Designing an antibody Fv against a Lactococcus regulator

Our target is a helix-turn-helix transcriptional regulator from Lactococcus, or possibly one domain of it: MLETHKSRKVNTTYSGMWNKIEKIMQEKNISTYRLSKMTGISKQYFSQMKLKQTENPSFETVCKIADALDVDINVFREK

Our starting binder is an antibody Fv: VH: EVQLVESGGGLVQPGGSLRLSCAASGFTFSDNNMHWVRQATGKGLEWVSGINKYGNINYPDSVKGRFTISRENAKNSLYLQMNSLRAGDTAVYYCARFVSYYNSYVYGMDVWGQGTTVTVSS VL: DIQMTQSPSTLSASVGDRVTITCRASQSVYNSLAWYQQKPGKAPKLLIYKASNLESGVPSRFSGSGSGTEFTLTISSLQPDDFATYYCKQDYLRSTFGQGTKVEIK

Predicted structure:
Amino acid sequence: MLETHKSRKVNTTYSGMWNKIEKIMQEKNISTYRLSKMTGISKQYFSQMKLKQTENPSFETVCKIADALDVDINVFREK
Amino acid sequence: EVQLVESGGGLVQPGGSLRLSCAASGFTFSDNNMHWVRQATGKGLEWVSGINKYGNINYPDSVKGRFTISRENAKNSLYLQMNSLRAGDTAVYYCARFVSYYNSYVYGMDVWGQGTTVTVSS
Amino acid sequence: DIQMTQSPSTLSASVGDRVTITCRASQSVYNSLAWYQQKPGKAPKLLIYKASNLESGVPSRFSGSGSGTEFTLTISSLQPDDFATYYCKQDYLRSTFGQGTKVEIK
């Protein structure tokens, strides 16, 4: 729970991440199925991220997504 | 030593086809994203195609539907099949390696070949 | 596609001059911007990646700055080896190059 008051979670580090993922997927013609296969991350996880129902992803998860989408990880950390 | 060597360039008539090859050595080819970039004489650089280590492919609109990038990881080779060639496709074609975050802290086209020349002329 | 506009197109300078080249993106590319150097008859060479990071083996007189839509390549004291054409390239979406800046001897 980010609201569980764990150490200062960097909320803005990955803010708006699904919107960025979706834009990149459209521009690079990558489906959610394909992204799931490349990253090993379930399609359900991406659906929950879209609905803002997941906690902030781990650094490793963000790296897998960035690598699959061919973007630098800072794309997800910058507003 | 890291090296990329392009081949397959030549003279071709408009509407023709040509297949370019790029042989890679000195690095783990399958872990790297690969690209083709072209340059017409006296002109700037133009990205032509990319294929990442997962096999995802992209093209600019200027070549989409006419060019096909592919790779054979077992042979450390990158290819560009060019169909329906036009005079505007005349250029030197470079093969380039794109290093991503997972491979190093570098993020860019750090290794380039010397290029192979394609001339499309009547 | 994201359009990259370099300025100036051509720049005349003397050895020892401070040279500044700018690159403007049509939308934010975050820090996903690289600079390349190309000499006649040769392949491009990576100079700067992620806007401001110096590639290994590149002299420290080269520096990059900027983020979002505005980027600058600076050569603090131009050397004879630096007369070349410079390109910016964004790597956020489908890659696009700027039109190039030719740095010529005055």

The structures we discuss are modelled, and every effect on binding is computed from them rather than measured. Numbering runs sequentially along each chain. Binder residues are labelled heavy or light, and all others are the target's.

The site centres on the target's loop of Asp70, Val71 and Asp72. The heavy chain meets this loop, the preceding helix at Asp67 and Ala68, and nearby Arg34 and Met38. The light chain covers the helix from Lys20 to Lys28 and reaches Val75 and Glu78.

According to the prediction, heavy Tyr107→Phe with light Asn31→His makes the binder better at holding the target. Phenylalanine still rests on Val71 and Asp72, but lacks tyrosine's hydrogen bonds to the loop backbone. Histidine trades contact with Asn74 for packing and a hydrogen bond at Glu78. Either change could be responsible, and both go forward in the current lead.

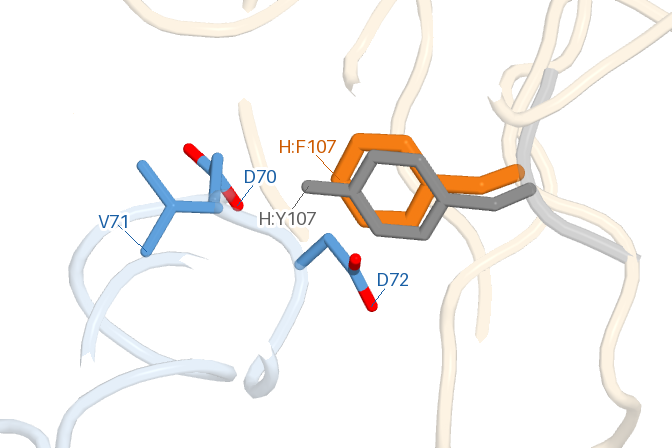
Heavy Tyr107→Phe beside Asp70, Val71 and Asp72, with the old side chain gray, the new one orange and target residues blue. Throughout, dashed lines are the polar contacts of just the one model drawn; a bond that most other predictions lack is treated as absent in the text.

Let's talk about heavy Tyr101→Ser. It leaves predicted binding about the same, so the current lead stays. This tyrosine initially lies against Phe59, Cys63 and Ile73, but has no consistent contact in the current lead, which may be why a serine that only grazes Asp67 is tolerated.

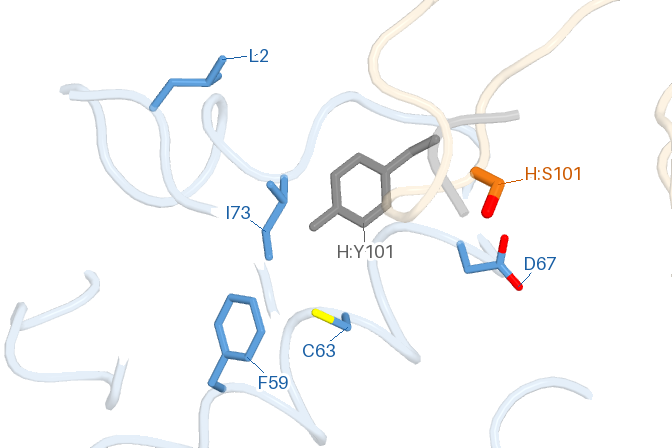
Heavy Tyr101→Ser with Phe59, Cys63, Asp67 and Ile73.

The binder with heavy Ser100→Tyr and light Tyr30→His should bind less avidly than the current lead. The new tyrosine, like the serine, only brushes the target around Asp67. Histidine keeps the contacts with Val75 and Glu78 and adds a hydrogen bond to the latter, so the contacts don't explain the loss.

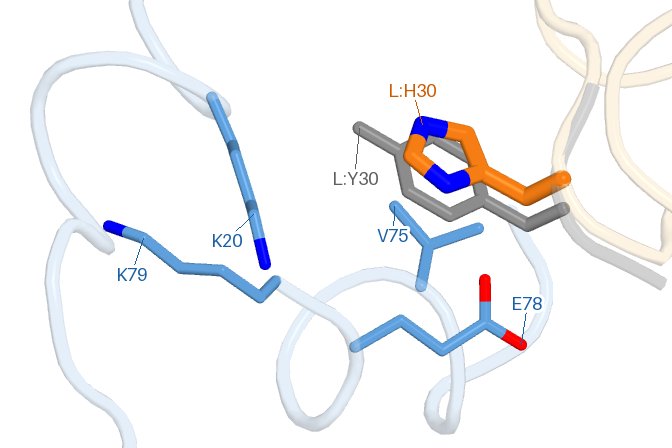
Light Tyr30→His with Lys20, Val75 and Glu78.

For heavy Asn33→Trp with light Leu93→Ile, the predicted call is far worse. Tryptophan presses against Asp70 where asparagine offers a hydrogen bond, and isoleucine keeps Glu27 but loses Ile24. Covering a carboxylate while removing its partner may be costly, as may the lost hydrophobic contact.

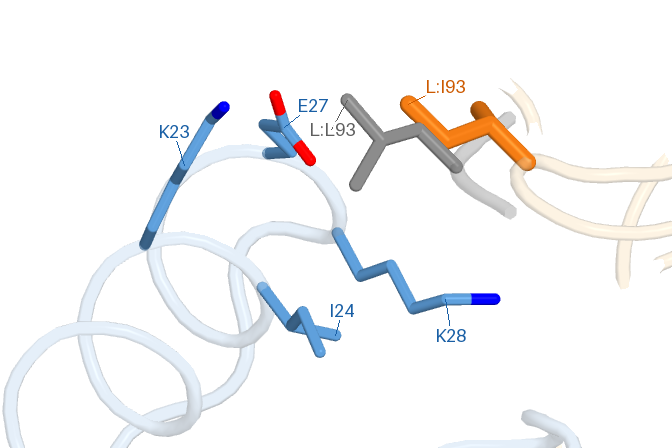
Light Leu93→Ile with Ile24, Glu27 and Lys28.

According to the prediction, heavy Asn56→Tyr makes the binder worse at holding the target. Tyrosine keeps Ile30, leaves Met38 and hydrogen-bonds to the Lys28 backbone. Meanwhile heavy Asn58 loses its own packing and backbone hydrogen bond at Lys28, suggesting that the large ring displaces its neighbour.

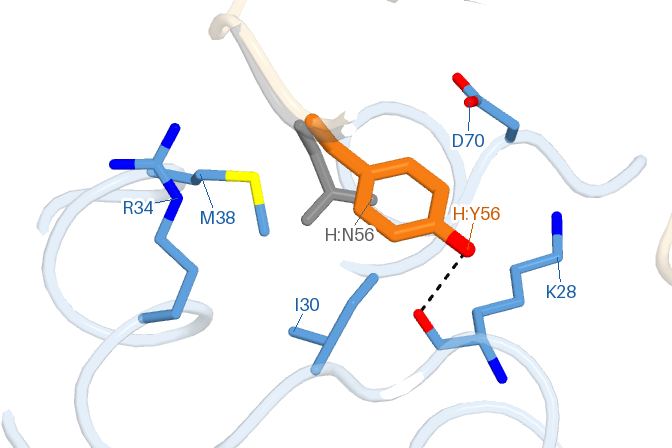
Heavy Asn56→Tyr with Lys28, Ile30 and Met38.

Let's talk about heavy Asn56→Leu with heavy Phe107→Tyr. This pair hurts predicted binding badly. Leucine keeps Ile30 but not Met38, while tyrosine regains backbone hydrogen bonds to Val71 and Asp72. The cost may lie elsewhere: heavy Asn33, heavy Tyr54 and heavy Asn58 lose their hydrogen bonds to Asp70, Asp67 and Lys28, respectively.

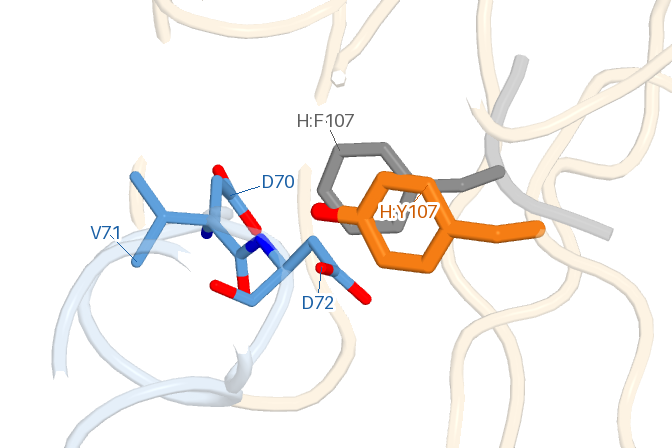
Heavy Phe107→Tyr with Asp70, Val71 and Asp72.

The variant with heavy Gly55→Lys and light Tyr30→Val is expected to bind less avidly than the current lead. Lysine, like glycine, only skims Arg34, but brings a like charge near it. Valine holds Val75 without reaching Glu78. Either could contribute.

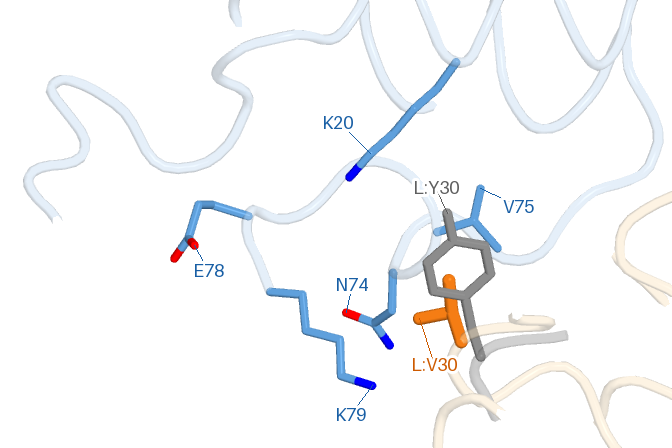
Light Tyr30→Val with Lys20, Val75 and Glu78.

For heavy Tyr54→Glu with light Leu93→Tyr, the computed call is far worse. In the current lead, heavy Tyr54 lies across Met38, Asp67 and Ala68, hydrogen-bonding to Asp67 and, through its backbone, to Arg34. Light Leu93 rests on Ile24 and Glu27. The variant cannot be placed reliably, so its contacts are unknown.

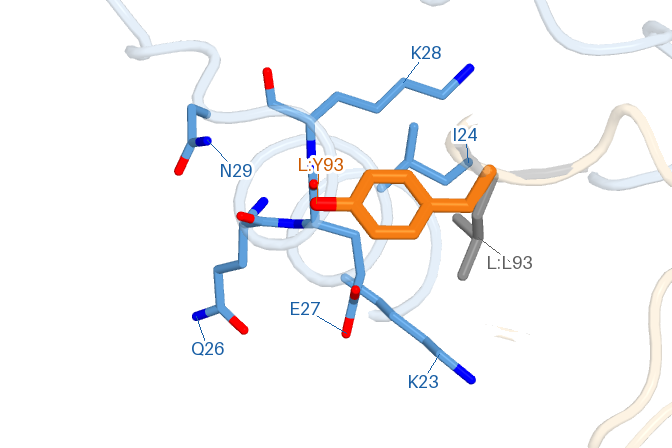
Light Leu93→Tyr, overlaid on the current lead's pose, with Ile24, Glu27 and Lys28.

According to the prediction, heavy Tyr54→Asp with light Tyr92→Asp makes the binder much worse at holding the target. Again, no dependable pose emerges. One carboxylate replaces a ring beside acidic Asp67, the other a ring on hydrophobic Ile24 and Val75, and both are plausibly poor matches.

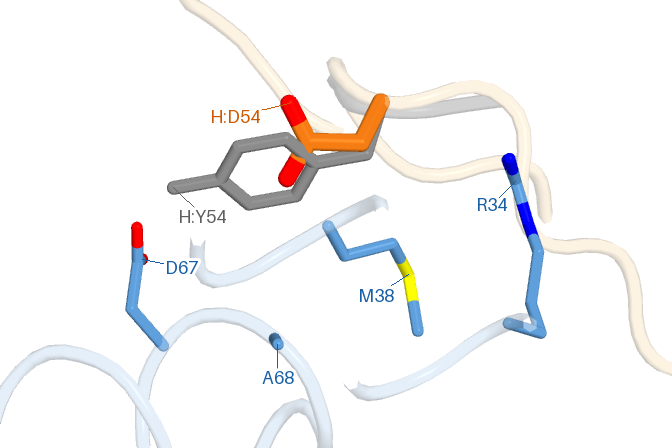
Heavy Tyr54→Asp, overlaid on the current lead's pose, with Arg34, Met38, Asp67 and Ala68.

Let's turn to heavy Phe107→Leu with light Ser32→Thr. Together they hurt predicted binding. Leucine keeps Asp72 but loses Val71, while threonine, like serine, makes only glancing contact with Asp72 and Val75. A flat ring may cover this loop better, though the two changes can't be separated.

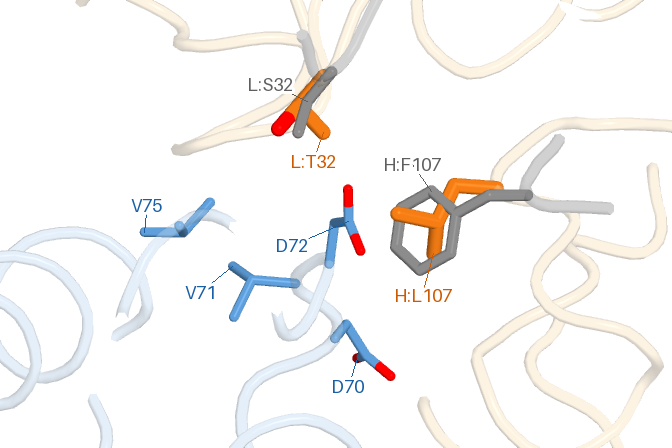
Heavy Phe107→Leu and light Ser32→Thr with Val71, Asp72 and Val75.

The binder with heavy Tyr54→Asn is expected to bind far less avidly than the current lead. Its placement is uncertain, but this time the tyrosine is changed alone. Since asparagine is neutral, the likely problem is losing the ring's coverage of Met38, Asp67 and Ala68.

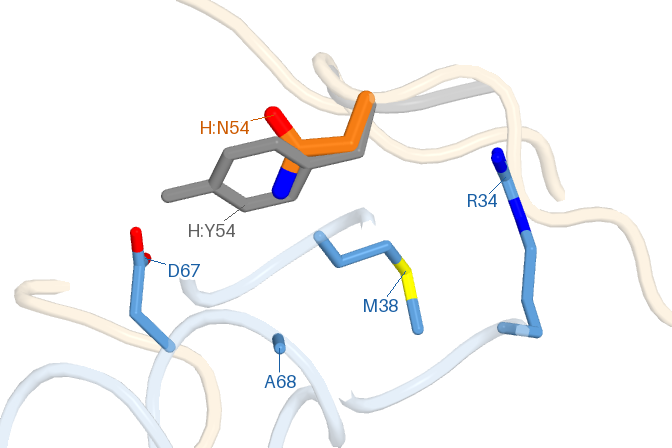
Heavy Tyr54→Asn, overlaid on the current lead's pose, with Arg34, Met38, Asp67 and Ala68.

For heavy Tyr54→Leu with light Arg94→Asn, the predicted call is worse. Leucine preserves the packing on Met38, Asp67 and Ala68, but the hydrogen bonds to Arg34 and Asp67 go and the binder shifts. Asparagine grazes Lys28, where arginine also brushes Glu27. Hydrophobic bulk seems to do part of the tyrosine's job.

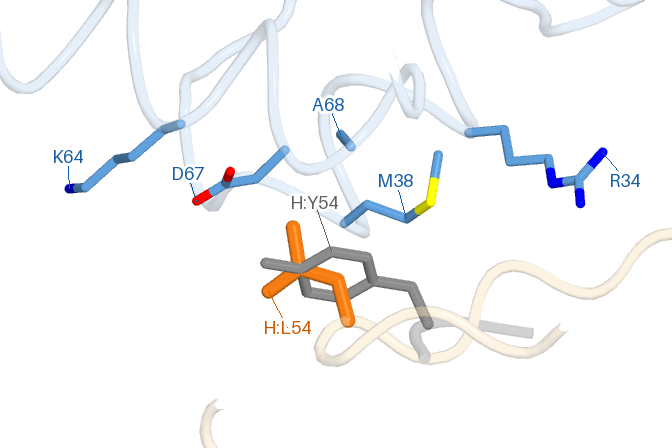
Heavy Tyr54→Leu with Arg34, Met38, Asp67 and Ala68.

According to the prediction, heavy Ser100→Arg weakens the binder's hold. Where serine hardly reaches Asp67, arginine forms a salt bridge with it, lies against Asp70 and hydrogen-bonds to the backbone of Ala66, Asp67 and Val71. However, heavy Asn58 loses its hydrogen bond to Lys28. Accommodating the bulk may cost more than the new contacts repay.

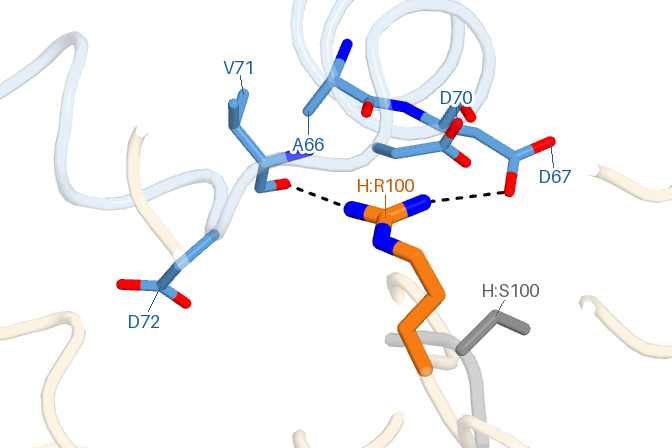
Heavy Ser100→Arg with Ala66, Asp67, Asp70 and Val71.

Let's talk about light Gln27→Asp. It makes no real difference to predicted binding and isn't kept. A hydrogen bond to Lys23 becomes a salt bridge, perhaps an even trade because charged groups give up favourable interactions with water when they pair.

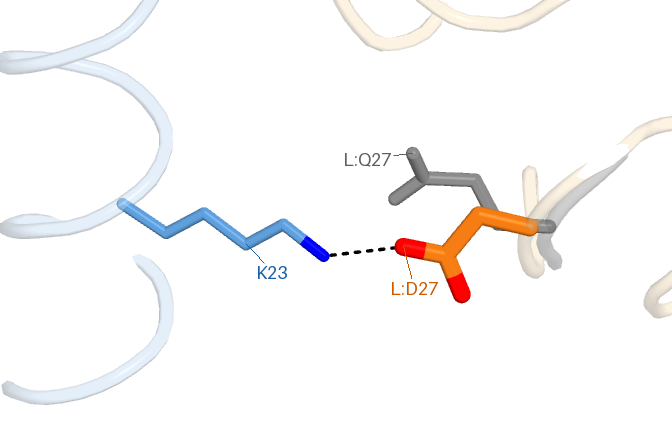
Light Gln27→Asp with Lys23.

The variant with heavy Lys53→Thr and heavy Asn56→Gly is expected to bind far less avidly than the current lead. It removes the charge that pairs with Asp67 and the side chain resting on Ile30 and Met38. No trustworthy pose results, and we can't divide the blame.

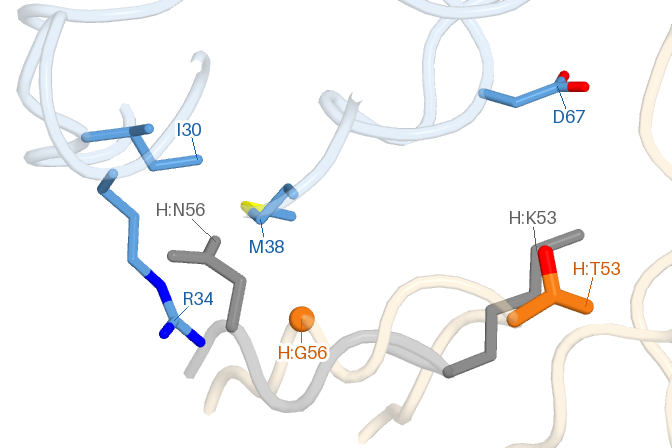
Heavy Lys53→Thr and heavy Asn56→Gly with Ile30, Arg34, Met38 and Asp67.

For heavy Asn56→His, the computed call is better, and this variant becomes the current lead. Like tyrosine here, histidine keeps Ile30, leaves Met38 and gains a hydrogen bond to the Lys28 backbone. This time heavy Asn58 retains its own contacts with Lys28, so the smaller ring may leave room for both.

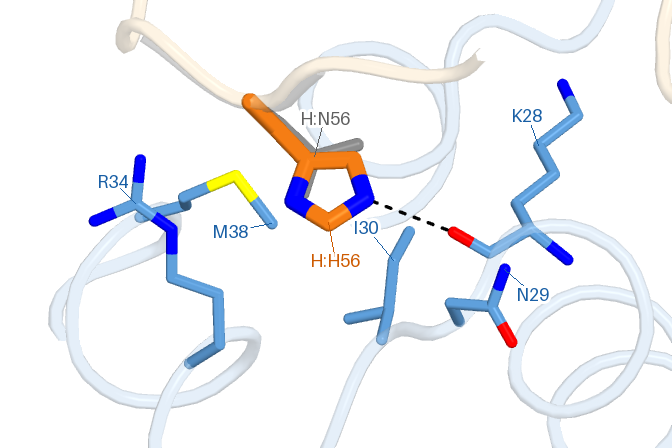
Heavy Asn56→His with Lys28, Ile30 and Met38.

According to the prediction, light Arg94→His makes the binder much worse at holding the target. Arginine only skims Glu27, Lys28 and Asn29, and histidine only Lys28, so the effect looks indirect. Across the interface, heavy Asn33, heavy Tyr54 and heavy Asn58 lose their hydrogen bonds to Asp70, Arg34 and Lys28, respectively.

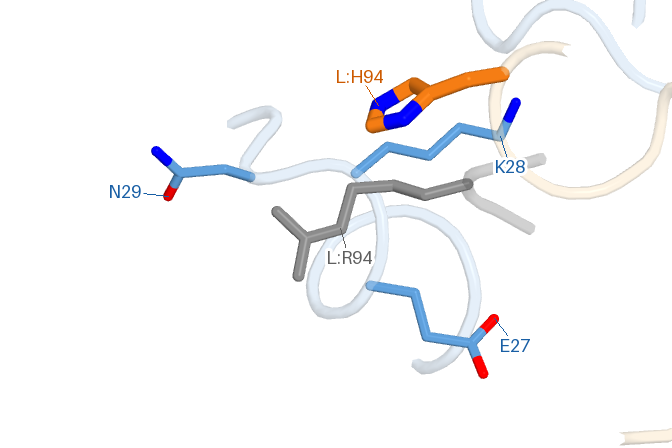
Light Arg94→His with Glu27, Lys28 and Asn29.

The best design overall carries heavy Asn56→His, heavy Tyr107→Phe and light Asn31→His. It has a confidently modelled interface and is predicted to bind better than the start: VH: EVQLVESGGGLVQPGGSLRLSCAASGFTFSDNNMHWVRQATGKGLEWVSGINKYGHINYPDSVKGRFTISRENAKNSLYLQMNSLRAGDTAVYYCARFVSYYNSYVFGMDVWGQGTTVTVSS VL: DIQMTQSPSTLSASVGDRVTITCRASQSVYHSLAWYQQKPGKAPKLLIYKASNLESGVPSRFSGSGSGTEFTLTISSLQPDDFATYYCKQDYLRSTFGQGTKVEIK

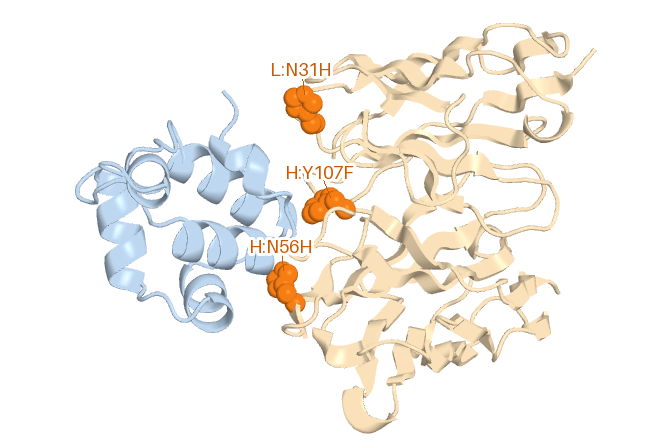
The final complex, with the target pale blue, the binder pale orange and side chains that differ from the start as orange spheres.

So what does this target want? The predictions favour tyrosine at heavy 54, over Met38, Asp67 and Ala68, and a compact polar ring, histidine, at heavy 56. Around them, they favour keeping polar partners: heavy Asn33 and heavy Asn52 for Asp70, heavy Lys53 for Asp67, heavy Asn58 for the Lys28 backbone and light Lys50 for Asp72, though these rest on modelled contacts more than on isolated changes.

With evidence only from paired changes, they also favour heavy Phe107 on the central loop, light His31 at Glu78, and light Tyr30, light Tyr92 and light Leu93 over the hydrophobic patch of Ile24 and Val75. Heavy 101 and light 27 appear more forgiving. The predictions argue against small polar or acidic residues at heavy 54, bulk at heavy 100, tyrosine at heavy 56 and replacing light Arg94, and against gaining new contacts at the expense of the existing hydrogen bonds to Asp70 and Lys28.